# Editing a nanobody against a schistosome ADF-H domain protein

Our target is an ADF-H domain-containing protein from Schistosomatidae.

Target sequence: MSELRVAEISEDTADNLKKFKFRKSQNTVALILKIDKEALKIEPEQILEDITLNNLKDSLPYHQPRYILLSYRYEKEDGRVAFPYCLLFSTPMGSATNLKMMYTTSLTNLMHKSGVTKVFELRDLEELSDEWLQENLDRTT

Starting nanobody, numbered sequentially along the chain: QVQLQESGGGLVQAGGSLRLSCAASGSVTSLNALTWYRQAPGKQREWVATMINENMPVYASSVEGRFTLSRDNAKNTVYLQMNSLKPEDTAVYYCNLYQGGVGYWGQGTQVTVSS

Co-folded model of the target and the binder:
Amino acid sequence: MSELRVAEISEDTADNLKKFKFRKSQNTVALILKIDKEALKIEPEQILEDITLNNLKDSLPYHQPRYILLSYRYEKEDGRVAFPYCLLFSTPMGSATNLKMMYTTSLTNLMHKSGVTKVFELRDLEELSDEWLQENLDRTT
Amino acid sequence: QVQLQESGGGLVQAGGSLRLSCAASGSVTSLNALTWYRQAPGKQREWVATMINENMPVYASSVEGRFTLSRDNAKNTVYLQMNSLKPEDTAVYYCNLYQGGVGYWGQGTQVTVSS
Repeated sequence: MSELRVAEISEDTADNLKKFKFRKSQNTVALILKIDKEALKIEPEQILEDITLNNLKDSLPYHQPRYILLSYRYEKEDGRVAFPYCLLFSTPMGSATNLKMMYTTSLTNLMHKSGVTKVFELRDLEELSDEWLQENLDRTT
Repeated sequence: QVQLQESGGGLVQAGGSLRLSCAASGSVTSLNALTWYRQAPGKQREWVATMINENMPVYASSVEGRFTLSRDNAKNTVYLQMNSLKPEDTAVYYCNLYQGGVGYWGQGTQVTVSS
């Protein structure tokens, strides 16, 4: 019946994705992305550098979805440090169904453009913690 | 060109279960982002669930916990297992696949849940 369209990657987002991938950081960095409903484009909203996951959680809305590209400083128990690249798909319970749909159906475009292969849905922002993320990262290695 | 064919609909009592299938054929490159929608008479088409990839199904809140997506890549088929069905789940269910900037739709399968 109605035609459903998928949000495209804006040029600003494409530029930010390149900068994000080539950053030389020894700390956790997040790129928060938002869909501009009017333009039907994925746009950069904020870059957070040298952050904790609690800081990230405080920067996310409780009533709207977001995409978060994350270069996460993961210090393993044996002292090794890695920087896994992943995408958090925040879908909090307070989000309108049509927004959740729009972000969900557009996610594959972002995955392809960003090159990310590890994607985790965050349905409850209160669950965002180092323990939660590390469990997800370890399960997919 | 992609063709989608839904099947598995029918009449079921409230609390019952059905499994829908969406079989994809033609020049399919991937089943990723294959999506189920439903439409009840006189209502707008409603999003139900999306299979982002084989490991990440995403659901509308109205069906989460009751519906489960899975897929069989060898058969180019995505399944929607519908449990604990309610009369408000009554609708024609459609699958959709977005590929190459084009959305492909199946013809739909009727699901009727009686009280």

Every structure here is a prediction, and every binding outcome is computed from those structures rather than measured.

## Trial 1: Y98->G

We begin in the binder's CDR3, where Y98 rests against L4 and V6 in the target's N-terminal loop. With Y98->G, computed binding goes down sharply, and no reliable pose emerges. Glycine removes the ring and loosens the backbone, so we probably lose both a hydrophobic contact and some loop stability.

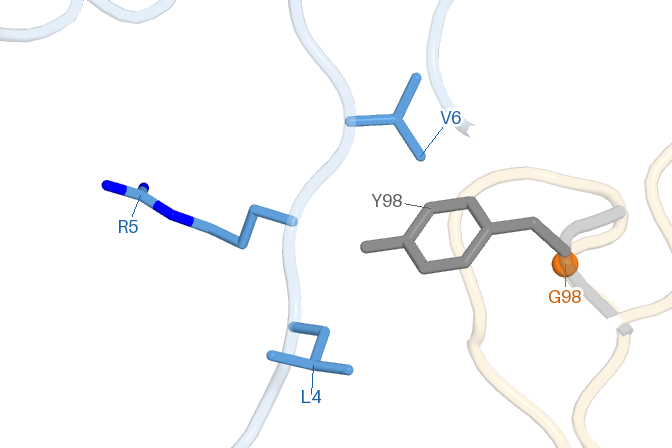
Y98->G on the earlier design's pose near target L4, R5 and V6, with the old side chain gray, the new one orange and target residues blue. The close-ups each come from a single predicted structure, whose polar contacts are dashed; the discussion ignores those that don't recur across predictions.

## Trial 2: A33->H

Now take A33->H in CDR1, where alanine only grazes T108 on a target helix. Predicted affinity falls steeply. The variant has no convincing placement on the target, and a reasonable guess is that the ring needs more room than this site offers. We keep the starting design.

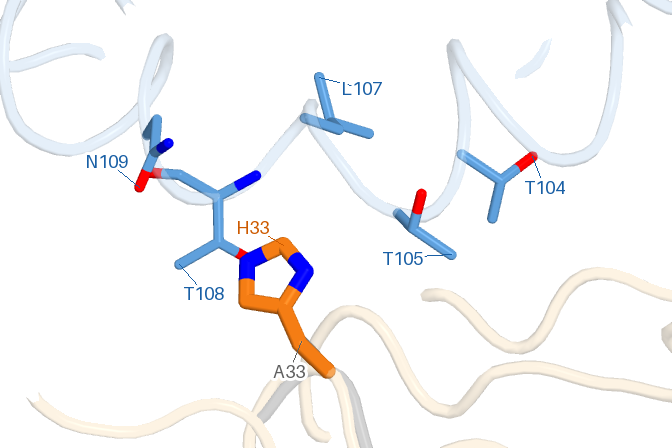
A33->H overlaid on the earlier pose, beside target T104, T105, L107, T108 and N109.

## Trial 3: I52->V

In CDR2, I52 lies against T104 and L107 on that same helix. We shorten it by a carbon with I52->V, and predicted affinity increases. Valine keeps the contact with L107 and gives up T104. Perhaps the smaller hydrophobic side chain lets the loop settle more comfortably. This becomes the running best.

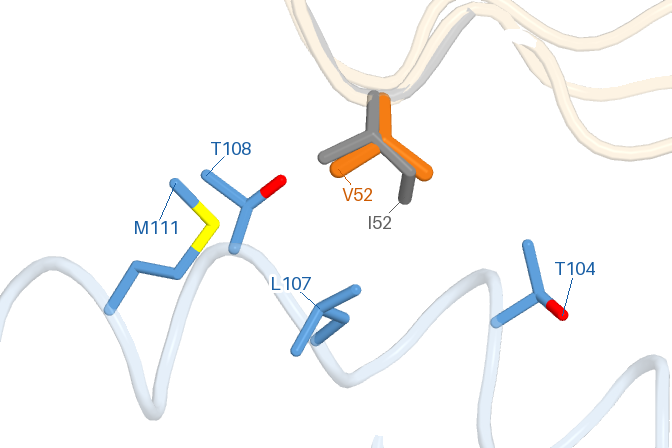
I52->V with target T104, L107, T108 and M111.

## Trial 4: M56->L

Further along CDR2, M56 reaches the target's L107 and its strand residues F89, V119 and E121. What happens with M56->L? Predicted binding is improved, so we carry it forward. Leucine touches only V119, so extra contact cannot explain the gain. A compact, less flexible hydrophobic side chain may simply fit better here.

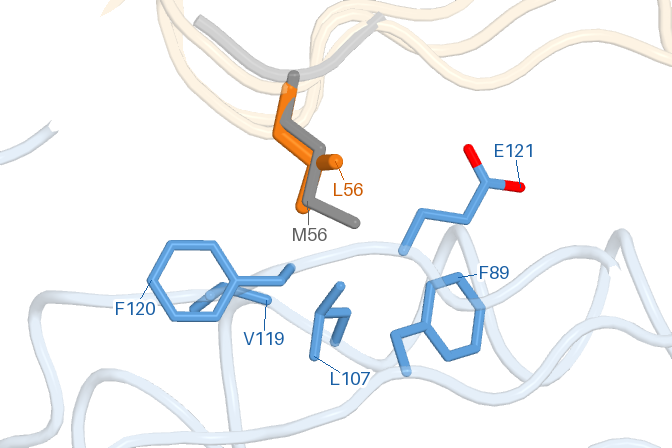
M56->L among target F89, L107, V119, F120 and E121.

## Trial 5: V58->N

In the running best, CDR2's V58 sits against target F89, T104 and E121. The edit V58->N is expected to reduce affinity greatly. No dependable pose is found. Asparagine is close to valine in size, so the likely trouble is placing a polar amide where it may lose its water without finding a hydrogen-bond partner.

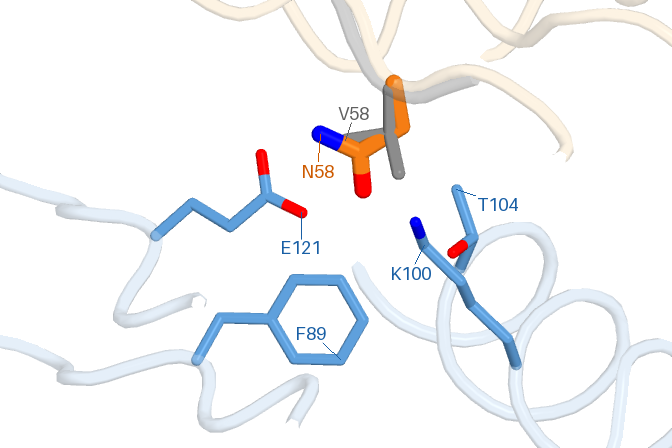
V58->N superimposed on the earlier pose, with target F89, K100, T104 and E121.

## Trial 6: S30->G + N53->T

Here we make a pair of edits, S30->G + N53->T. S30 in CDR1 has no lasting contact with the target, and N53 in CDR2 just brushes its M111. Computed binding goes up, and both edits join the running best.

G30 still makes no stable contact, but T53 now nestles against M111. And notice the binder's unedited L31, which now meets target T108, M111 and H112. Glycine may free CDR1 to turn, or threonine's methyl group may suit the methionine. We cannot divide the credit.

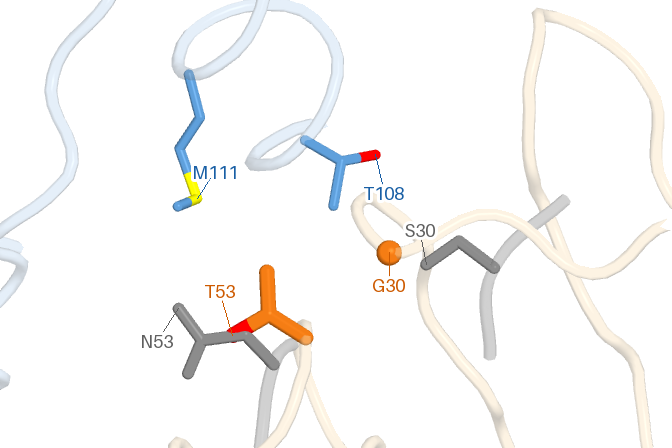
S30->G + N53->T, with target T108 and M111.

## Trial 7: Y98->F

Back in CDR3, Y98 now contacts target L4, V6 and N109, and hydrogen-bonds to N109. We remove its hydroxyl with Y98->F. Predicted binding is essentially unchanged, and tyrosine stays. Phenylalanine loses the hydrogen bond and L4 but still lies against V6 and N109. Together with the glycine result, that suggests the ring matters more than the hydroxyl.

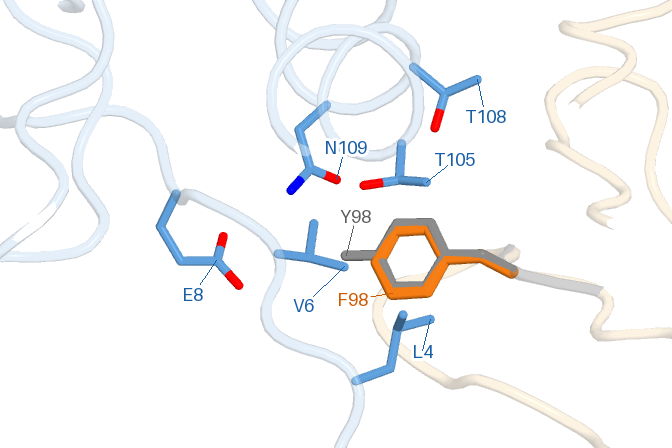
Y98->F near target L4, V6, E8, T105, T108 and N109.

## Trial 8: A33->K

With A33->K, a long, flexible, charged side chain replaces the alanine that skims target T108. Predicted affinity decreases drastically. As with histidine, we get no trustworthy pose. Crowding is a plausible common cause, and lysine may also pay for burying its charge.

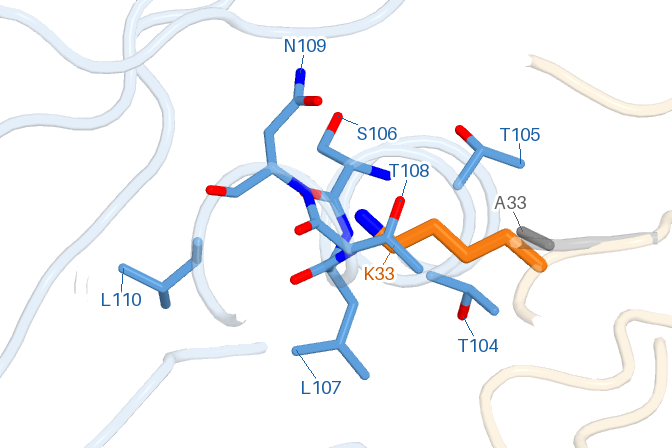
A33->K placed on the earlier pose, alongside target residues T104 through L110.

## Trial 9: T29->S

Next comes T29->S, at a CDR1 position with no consistent target contact. Computed binding stays about level. Serine does not engage the target either, so the missing methyl group probably has little role at the interface. We keep threonine.

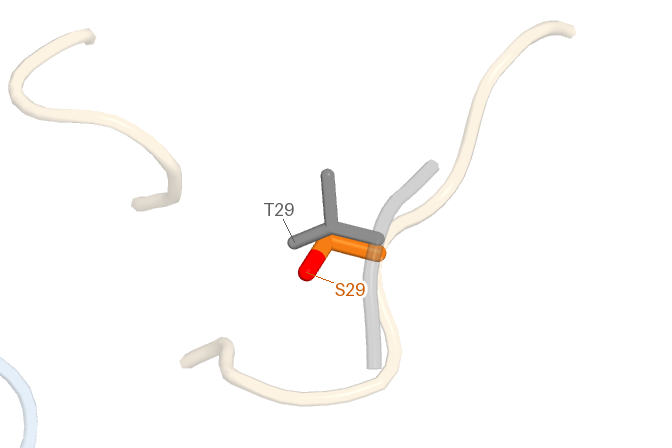
T29->S, with no target residue close enough to be drawn.

## Trial 10: A33->F + V52->I

The edits A33->F + V52->I enlarge both the alanine at the edge of target T108 and the valine against target L107. Predicted affinity falls a long way.

F33 contacts the target's L107, T108 and M111, while I52 reaches F89, T104 and L107. The binder's Y98 picks up T108 too. But its L31 leaves T108, M111 and H112, so the phenyl ring may be displacing it. Since we also undo a favorable edit at 52, neither change takes all the blame.

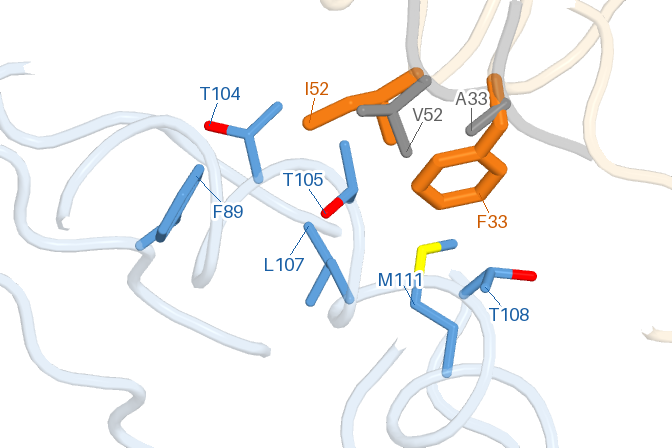
A33->F + V52->I with target F89, T104, T105, L107, T108 and M111.

## Trial 11: A33->L + L56->R

Consider A33->L + L56->R, where alanine lightly touches target T108 and leucine leans on target V119. This pair is expected to reduce affinity substantially.

L33 meets target T105, and R56 keeps V119 while hydrogen-bonding to its backbone. In the binder's framework, Y37 gains contact with target M101, and E64 packs against target R123. Yet L31 again comes off the helix, which may outweigh those gains. Either edit could be responsible.

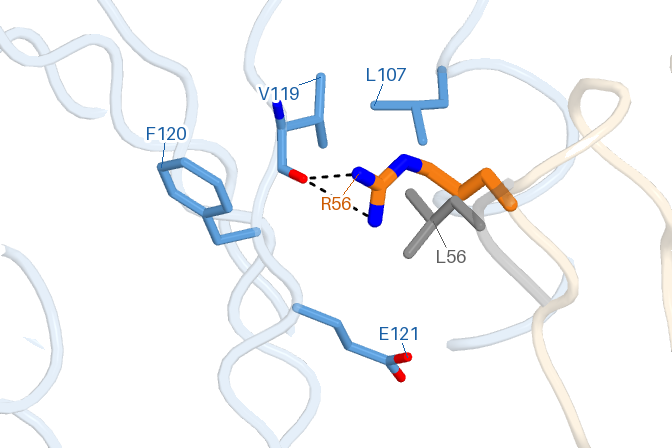
L56->R beside target L107, V119, F120 and E121.

## Trial 12: P57->Q + V58->I

Now we change CDR2 neighbors with P57->Q + V58->I. Proline has a glancing contact with target E121, and valine at this stage rests on target T104. Computed binding goes down by a wide margin.

Q57 has no persistent partner, while I58 spans target F89, T104 and E121. The binder's A33 presses closer to T108, but L31 loses its helix contacts. A looser loop or added bulk could be shifting the binder.

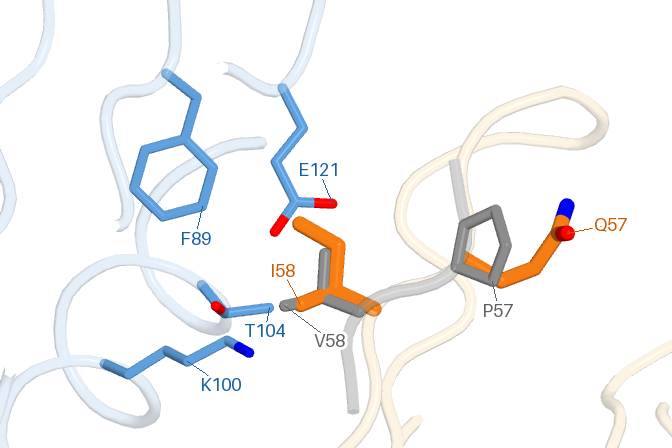
P57->Q + V58->I near target F89, K100, T104 and E121.

## Trial 13: A33->T + V58->Y

In A33->T + V58->Y, we replace the alanine bordering target T108 and the valine on target T104. Predicted binding is reduced.

T33 hydrogen-bonds to T108, Y58 spreads across target F89, T104, L107 and E121, and the binder's L56 gains target M111. These richer contacts do not explain the decline, though either larger side chain might strain the fit.

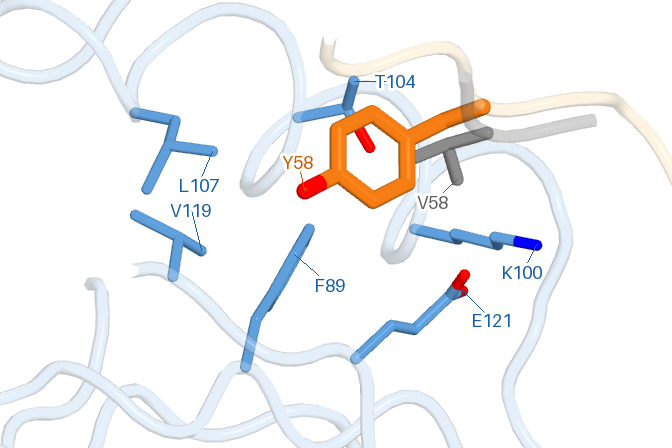
V58->Y with target F89, K100, T104, L107, V119 and E121.

## Trial 14: T53->Q

The binder's T53 lies against target M111, and T53->Q lengthens that side chain. Predicted affinity holds roughly steady. Glutamine keeps the same contact, perhaps through its methylene groups, so this position seems to have some latitude. The running best retains threonine.

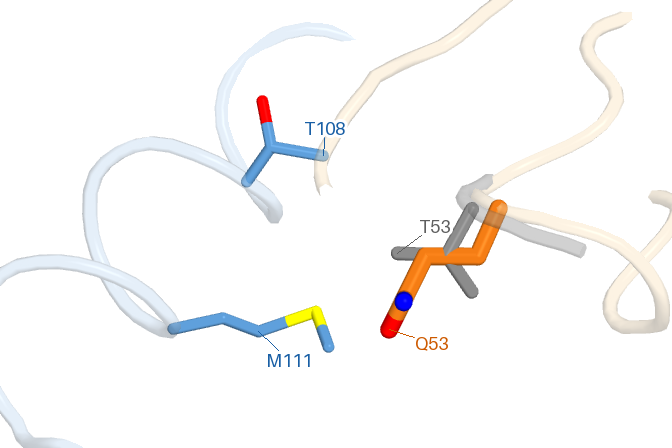
T53->Q next to target T108 and M111.

## Trial 15: P57->K

P57->K puts a positive charge where proline only skirts the target's acidic E121. Predicted affinity decreases. Lysine also makes only marginal contact with E121, with no salt bridge, and the binder's L31 loses target T108, M111 and H112. Proline's value may lie in holding the shape of CDR2, and with it the binder's orientation.

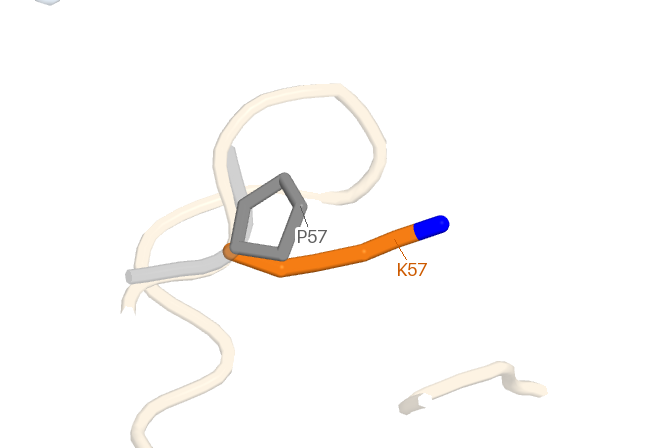
P57->K, with no target residue near enough to appear.

## Trial 16: L56->K

One position earlier, L56->K replaces the leucine resting on target V119. Computed binding goes down markedly. Lysine leaves V119 and merely brushes E121. The binder's W47 also loses target T104, and T53 loses target M111. We seem to give up a useful hydrophobic contact without gaining a salt bridge.

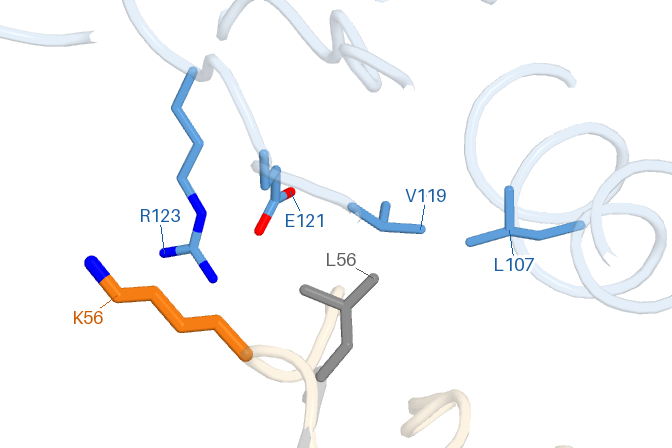
L56->K with target L107, V119, E121 and R123.

## Trial 17: A33->S + P57->S

With A33->S + P57->S, we put serines at positions that lightly touch target T108 and E121, respectively. Predicted affinity falls.

Both contacts stay faint. The binder's E64 gains a salt bridge to target K100 and packs against R123, but L31 leaves the helix. That loss accompanies every replacement of P57 we try, which points toward the proline, although the serine at 33 may contribute.

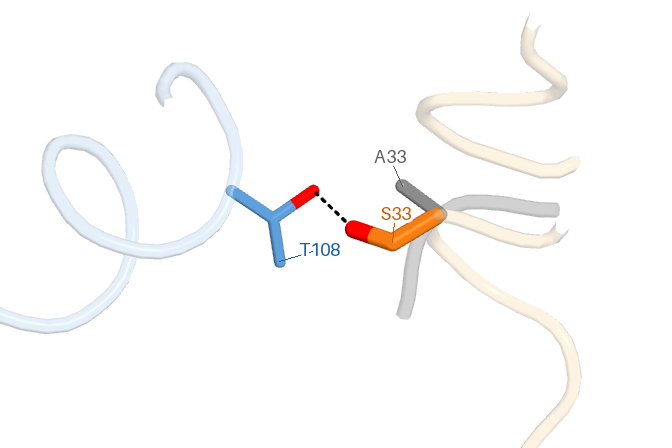
A33->S beside target T108.

## What this target wants

The best design overall comes from trial 6 and carries S30->G + I52->V + N53->T + M56->L. Its interface is confidently modelled, and its predicted affinity is far above that of the start.

Final sequence: QVQLQESGGGLVQAGGSLRLSCAASGSVTGLNALTWYRQAPGKQREWVATMVTENLPVYASSVEGRFTLSRDNAKNTVYLQMNSLKPEDTAVYYCNLYQGGVGYWGQGTQVTVSS

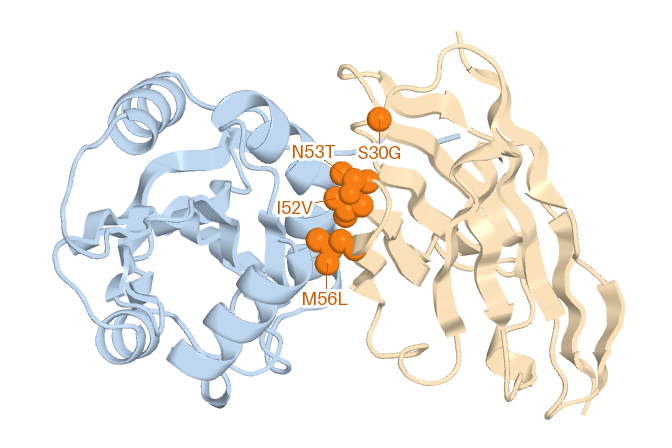
The whole final complex, with the target pale blue, the binder pale orange and side chains that differ from the start as orange spheres.

The predictions favor a largely hydrophobic surface laid along the target's helix from T97 to H112. The binder's W47 covers T97, K100, M101 and T104, with T50 and V58 also on T104, and V52 on L107. Further along, L31 meets T108, M111 and H112, while threonine or glutamine at 53 meets M111.

Beside the helix, the predictions favor leucine at 56 against target V119, and an aromatic ring at 98 against V6 and N109. The binder's Y37 contacts target L4, its Y59 backbone hydrogen-bonds to K100, and its E64 forms a salt bridge with R123. Those residues, like L31, W47 and T50, are never edited, so their individual worth is untested.

The predictions also favor keeping alanine at 33, proline at 57 and valine at 58. Avoid bulk at 33, lysine at 56 or 57, asparagine at 58 and glycine at 98. And be wary of new contacts that cost L31 its place on the helix, since every such trade here lowers predicted affinity.